Side-chain chemistry of a minibinder against an acyl carrier protein

The site on this Streptomycetaceae acyl carrier protein posed a mixed chemical problem: methionine and phenylalanine side chains lay among hydroxyl groups, carboxylates and an arginine. A binder had to cover the nonpolar groups without stranding their polar neighbours. All binding outcomes below rested on computed assessments of predicted structures, with nothing measured.

Target sequence: MQPEFDEVEIRRLVTKQVESLTGTSAGEDDDLFDLGLTSANAALLSTWIEATFGVPVTMRTVFERPEIGLLVAAIAQPPGGGDRT

Starting minibinder, 68 residues: SREEVEEFRRRLIQLIKFIIDFIGVIISVIENAGPGDGPLIEWMLRTLADLLEALPERRERYIRAINS

Here is the predicted structure of the unmutated complex.
Amino acid sequence: MQPEFDEVEIRRLVTKQVESLTGTSAGEDDDLFDLGLTSANAALLSTWIEATFGVPVTMRTVFERPEIGLLVAAIAQPPGGGDRT
Amino acid sequence: SREEVEEFRRRLIQLIKFIIDFIGVIISVIENAGPGDGPLIEWMLRTLADLLEALPERRERYIRAINS
């Protein structure tokens, strides 16, 4: 059983990573694609999320949750895969 | 509603453009591949397959939207 990251901390770390990848300031309501997130950066972001938080977030999830707030919520509550209820 | 249909079409176009961009990345990786890059390439191809599976789901949502 791994210590879970606080949602506030997840939001802060994800925002910093998005800002690093896009080179722009990012808020929770900002659309990642409007900020200039490429498919390569989305792949890097998804890989970084899994390595950092232990949550299997895919590029598809990043595309489907294009706002930072929505993506953070998906990390805090992983997408339903049927493993846990 | 027509607004919901237009939004679904916009999102579908965004997904297709995103897939095309990722295919370009895959091609570049394959062209520059060296020893030990097989697992990376396999991961990228699986990721592409997952992205492609999003297309039928959006088509289903679109059909529901025009039928509702």
């Amino acid at each position: 059983m791994q210590p879970e990251f606080d949602e506030v901390e997840i939001r802060r770390l994800v925002t910093k990573q998005v800002e690093s990848l896009t080179g722009t300031s990012a808020g929770e309501d900002d659309d990642l694609f409007d900020l200039g997130l490429t498919s390569a950066n989305a792949a890097l972001l998804s890989t970084w999320i899994e390595a950092t938080f232990g949550v299997p977030v895919t590029m598809r999830t990043v595309f489907e949750r294009p706002e930072i707030g929505l993506l953070v919520a998906a990390i805090a509550q992983p997408p339903g895969g049927g493993d846990r209820t | 509603s027509r607004e919901e249909v237009e939004e679904f079409r916009r999102r579908l176009i965004q997904l297709i453009k995103f897939i095309i961009d990722f295919i370009g990345v895959i091609i570049s990786v394959i062209e520059n591949a060296g020893p030990g890059d097989g697992p990376l390439i396999e991961w990228m191809l699986r990721t592409l397959a997952d992205l492609l599976e999003a297309l039928p789901e959006r088509r289903e949502r679109y059909i529901r939207a025009i039928n509702s």

Initially, the binder's first helix laid Gln14 and Leu15 against target Phe63, while Phe18 lay among target Phe33, Ser39, Ala42, Met59 and Phe63. The second helix covered target Met59 and Arg60, pairing the latter with binder Asp50 and Glu57. Each mutant was made from the running best and compared with it.

The mutant Gln14Arg + Trp43Phe was predicted to weaken binding. Binder Gln14 had rested on target Phe63, and binder Trp43 on target Ala43. The mutant could not be placed reliably, so contacts offered no explanation.

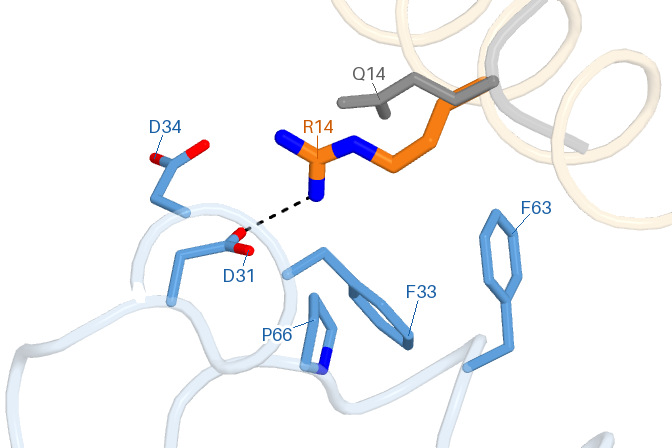
Gln14Arg near target Asp31, Phe33, Asp34 and Phe63, with the old side chain gray, the new one orange and target residues blue. The close-ups each come from a single predicted structure, whose polar contacts are dashed; some don't hold up in repeat predictions, and the text doesn't count them.

Asp21Glu + Leu51Met underperformed in silico. Binder Asp21 had hydrogen-bonded to the side chain and backbone of target Ser39, while binder Leu51 met target Met59 and Arg60. Longer, more flexible replacements may have fitted less well, but no dependable pose showed this.

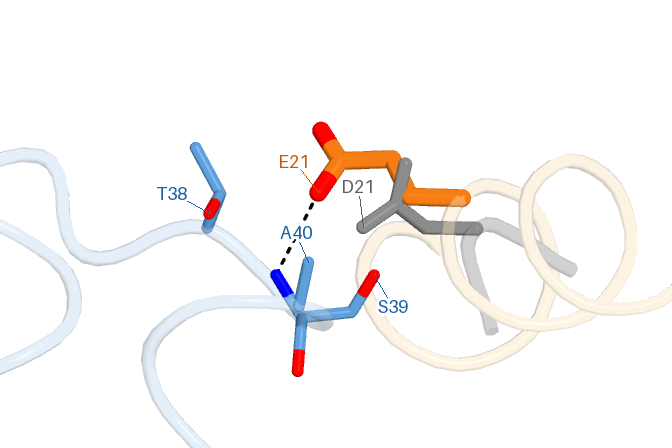
Asp21Glu beside target Thr38, Ser39 and Ala40.

With Arg11Phe + Leu15Tyr + Val25Ala, the modelled interface deteriorated. These first-helix swaps introduced two rings near target Phe63 and shortened the valine that had covered target Ala40. Crowding or lost packing was plausible, although the new arrangement remained uncertain.

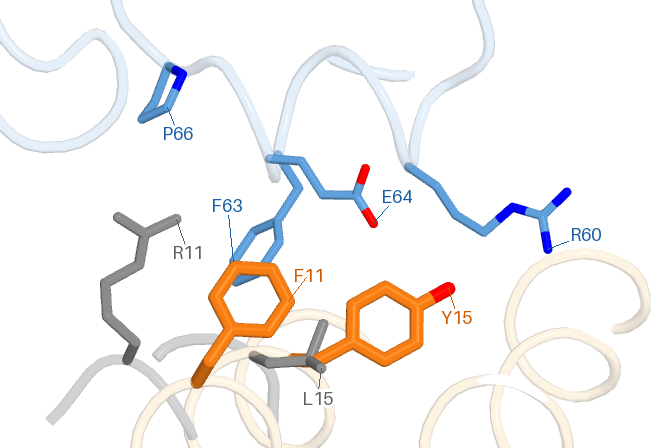
Arg11Phe and Leu15Tyr near target Phe63, Glu64 and Pro66.

Leu15Ala + Phe18Tyr + Asp50Glu was predicted to impair binding. It trimmed a partner of target Phe63, added a hydroxyl in largely nonpolar surroundings and lengthened an acid paired with target Arg60. Without a credible pose, the cause stayed unresolved.

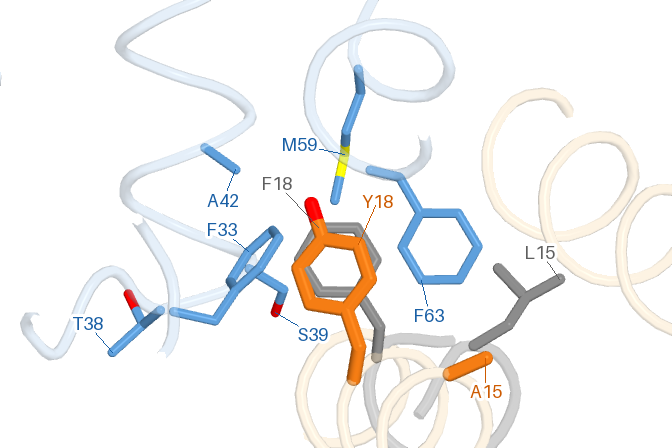
Phe18Tyr and Leu15Ala among target Phe33, Ser39, Met59 and Phe63.

Ser28Arg + Trp43Phe + Thr47Glu outperformed the starting design in silico and became the running best. In the binder's second helix, Thr47 had simply touched target Met59; Glu47 lay against target Thr58 and Met59 and hydrogen-bonded to the methionine's backbone. A carboxylate is a good acceptor for a backbone amide, making this a plausible, though not isolated, source of the gain. Binder Phe43 gave up target Ala43 and only grazed target Thr47, while binder position 28 had no persistent contact in either form.

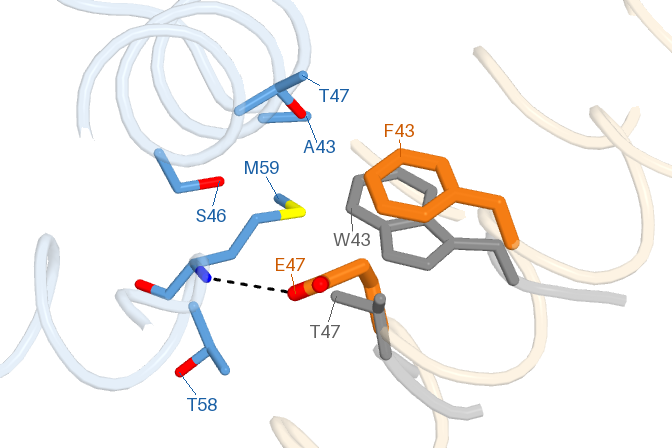
Thr47Glu and Trp43Phe facing target Ala43, Thr47, Thr58 and Met59.

The modelled interface deteriorated sharply with Arg11Lys + Leu51Phe + Glu53Trp. Binder Arg11 had by then been hydrogen-bonding to the backbone of target Phe63, whereas binder Glu53 only brushed target Arg60. No reliable pose emerged. Lysine may have lost that bond, or a ring may have overfilled the leucine's place against target Met59 and Arg60.

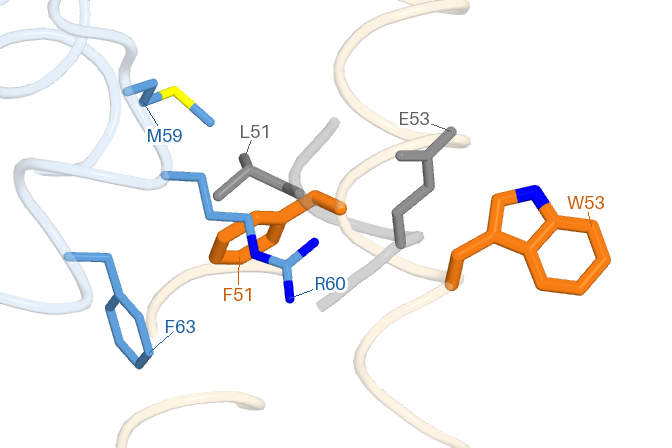
Leu51Phe and Glu53Trp near target Met59, Arg60 and Phe63.

Phe8Gln + Phe18Leu + Ser68Asn was predicted to strengthen binding, and all three swaps were carried forward. Binder Leu18 kept the ring's contacts with target Phe33, Ser39, Met59 and Phe63, dropping Ala42. Elsewhere, binder Arg10 gained a salt bridge to target Asp31, and binder Arg58 reached target Phe63. The smaller leucine perhaps let the helices settle better, although indirect effects from binder positions 8 and 68, neither in steady contact, could not be excluded.

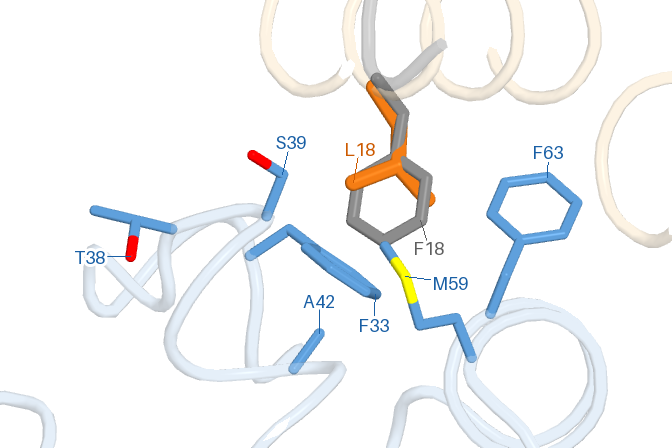
Phe18Leu among target Phe33, Ser39, Ala42, Met59 and Phe63.

Arg10Asn + Leu15Thr + Arg58Leu underperformed severely in silico. It removed the charge paired with target Asp31 and altered two partners of target Phe63. Threonine, smaller and less suited to helices than leucine, may have covered that ring poorly, but the mutant's placement was unresolved.

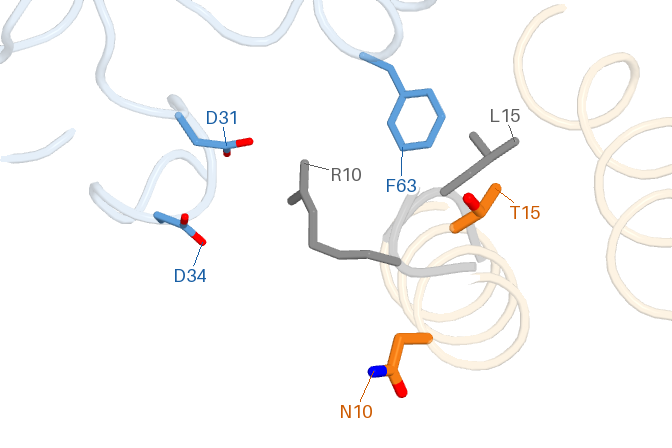
Leu15Thr and Arg10Asn near target Asp31, Asp34 and Phe63.

Leu18Ile + Asp21Asn + Leu51Tyr was predicted to weaken binding greatly. The swaps moved a side-chain branch beside target Phe33, neutralised a hydrogen-bond partner of target Ser39 and put a bulky phenol where leucine had met target Met59. Any could have contributed, and no trustworthy pose distinguished them.

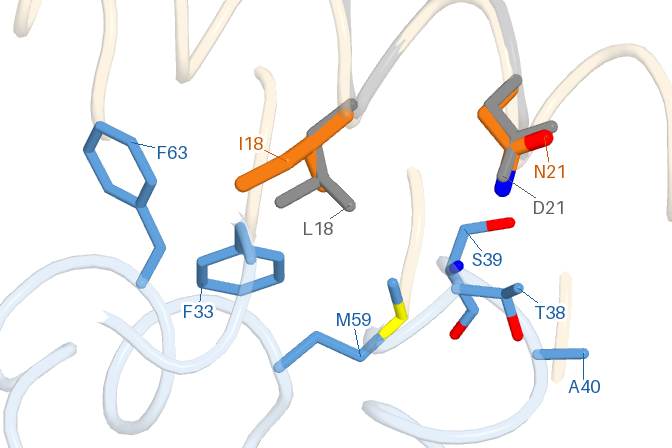
Leu18Ile and Asp21Asn, overlaid on the earlier design's pose, near target Phe33, Ser39 and Met59.

With Leu15Phe + Leu51Phe + Glu53Met, the modelled interface deteriorated markedly. Both new rings touched target Phe63, binder Phe51 retained target Met59 and Arg60, and binder position 53 stayed marginal. However, binder Glu47 lost its packing against target Met59, and binder Glu57 its salt bridge to target Arg60. The added bulk seemed to make contact at its neighbours' expense.

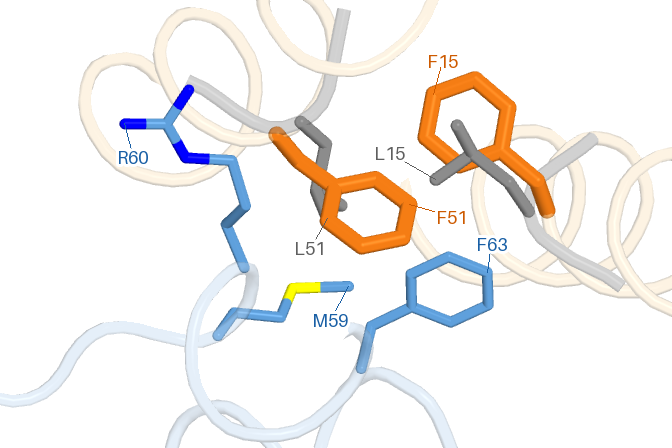
Leu51Phe and Leu15Phe beside target Met59, Arg60 and Phe63.

Glu47Val + Asp50Glu + Leu51Asp was predicted to impair binding severely. Valine could not reproduce the side-chain hydrogen bond to the backbone of target Met59, aspartate put charge where leucine had covered that methionine, and the acid linking target Thr58 and Arg60 grew longer. With no convincing pose, these remained possible causes only.

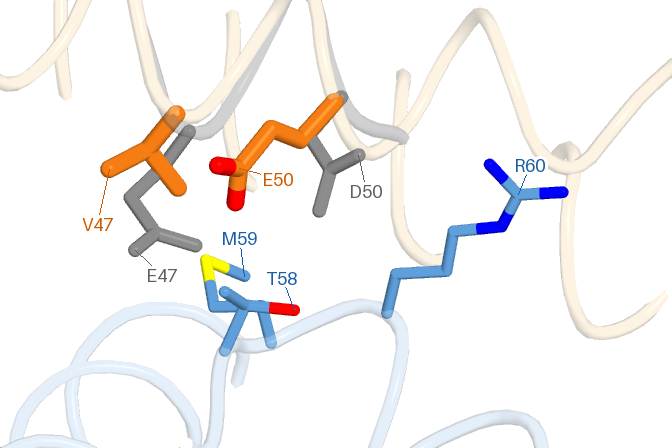
Asp50Glu and Glu47Val, overlaid on the earlier design's pose, beside target Thr58, Met59 and Arg60.

Phe22Met + Val25Pro + Glu47Arg underperformed in silico by a wide margin. Binder Phe22 had contacted target Ser39 and Met59, and binder Val25 target Ala40. The mutant found no well-defined placement; proline may have distorted the first helix, while arginine could not replace glutamate as a hydrogen-bond acceptor.

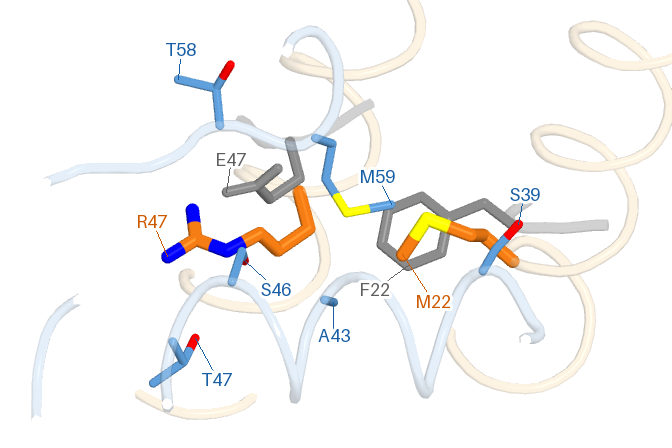
Glu47Arg and Phe22Met near target Ser39, Ala43, Thr58 and Met59.

The modelled interface improved with Gln14Arg + Arg58Glu, which became the running best. Binder Gln14 had hydrogen-bonded to target Asp31 and touched Phe63; Arg14 formed salt bridges with target Asp31 and Asp34 and lay against Phe33 and Phe63. Arginine's long stem and flat, charged tip plausibly suited this acidic, aromatic patch. Binder Glu58 retained contact with target Phe63, although binder Arg10 lost its salt bridge, Arg11 its hydrogen bond and Leu18 its contact with that ring. Gln14Arg had earlier underperformed alongside Trp43Phe, so any benefit apparently depended on the surrounding sequence.

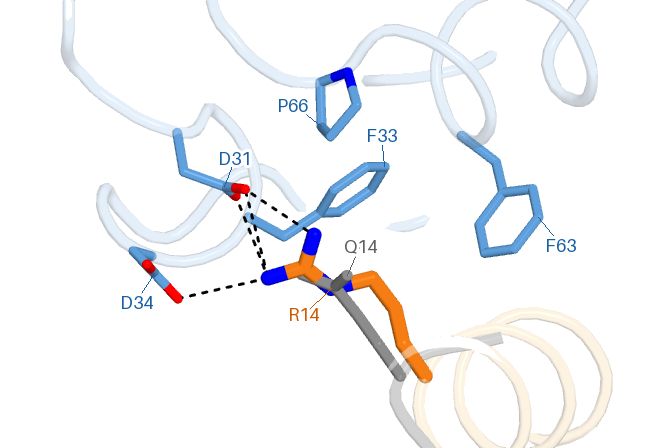
Gln14Arg beside target Asp31, Phe33, Asp34 and Phe63.

Arg11Phe + Asp50Glu left predicted binding essentially unchanged and was not retained. Binder Phe11 kept contact with target Phe63 and added target Pro66 and Arg84. Binder Glu50 preserved the hydrogen bond to target Thr58 but lost the packing and salt bridge with target Arg60. Gains and losses may have cancelled.

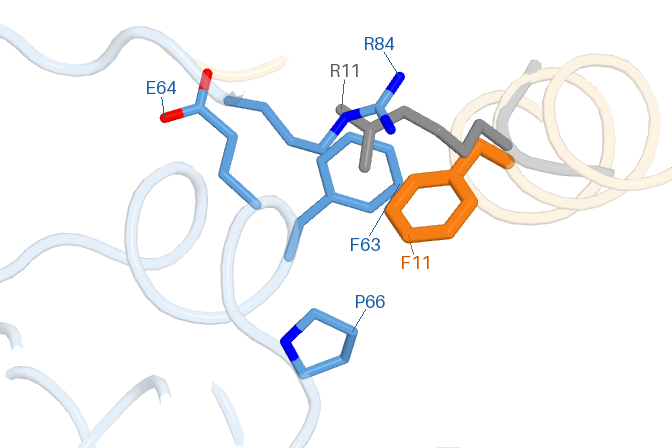
Arg11Phe near target Phe63, Glu64, Pro66 and Arg84.

Arg11Met + Leu18Ala was predicted to weaken binding substantially. Binder Leu18 had covered target Phe33, Ser39 and Met59, whereas alanine touched only target Phe63. Binder Met11 shifted to target Glu64, and binder Arg14, Leu15 and Glu58 all lost target Phe63. Alanine was probably too small to seat the helix, though its effect was not isolated.

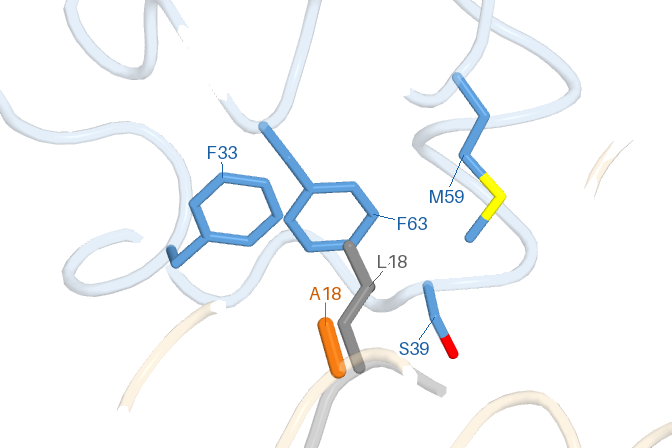
Leu18Ala among target Phe33, Ser39, Met59 and Phe63.

Arg14Lys + Glu58Ala heavily underperformed the running best in silico. Lysine kept the salt bridges to target Asp31 and Asp34 but lost the packing against target Phe33 and Phe63. Binder Ala58 made no lasting contact, and binder Arg11 also left target Phe63. Charge pairing alone therefore seemed insufficient without cover for the neighbouring rings.

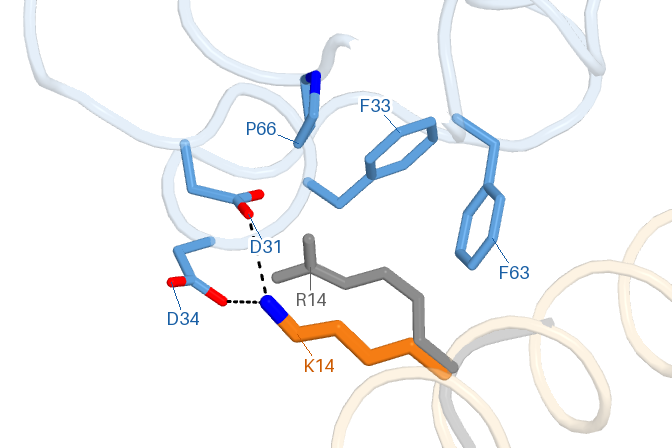
Arg14Lys beside target Asp31, Phe33, Asp34 and Phe63.

The overall best design carried Phe8Gln + Gln14Arg + Phe18Leu + Ser28Arg + Trp43Phe + Thr47Glu + Arg58Glu + Ser68Asn. It far outperformed the start in silico, with a confidently predicted interface.

Final sequence: SREEVEEQRRRLIRLIKLIIDFIGVIIRVIENAGPGDGPLIEFMLRELADLLEALPEERERYIRAINN

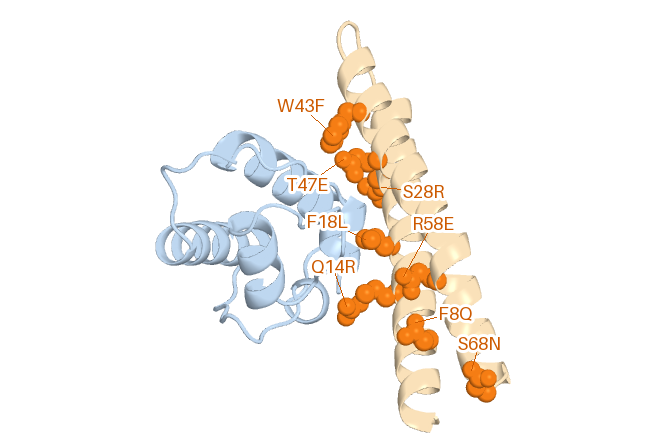
The whole final complex, with the target pale blue, the binder pale orange and side chains differing from the start as orange spheres.

For this target, the predictions favoured a nonpolar centre of moderate size: binder Leu15, Leu18 and Leu51 over target Phe33, Met59 and Phe63, extended by binder Phe22 and Val25 towards target Ser39, Ala40 and Ala43. Around it they favoured polar side chains that also packed. Binder Arg14 joined target Asp31 and Asp34 to the adjacent rings, binder Glu47 met the backbone of target Met59, and binder Arg11 and Glu58 flanked target Phe63. Binder Asp50 and Glu57 paired with target Arg60, although positions 11 and 50 tolerated one joint change. The predictions disfavoured, always within combined swaps, aromatic or small polar residues at binder positions 15 and 51, alanine at 18, proline at 25, loss of the acceptor at 47, and lysine at 14 together with alanine at 58.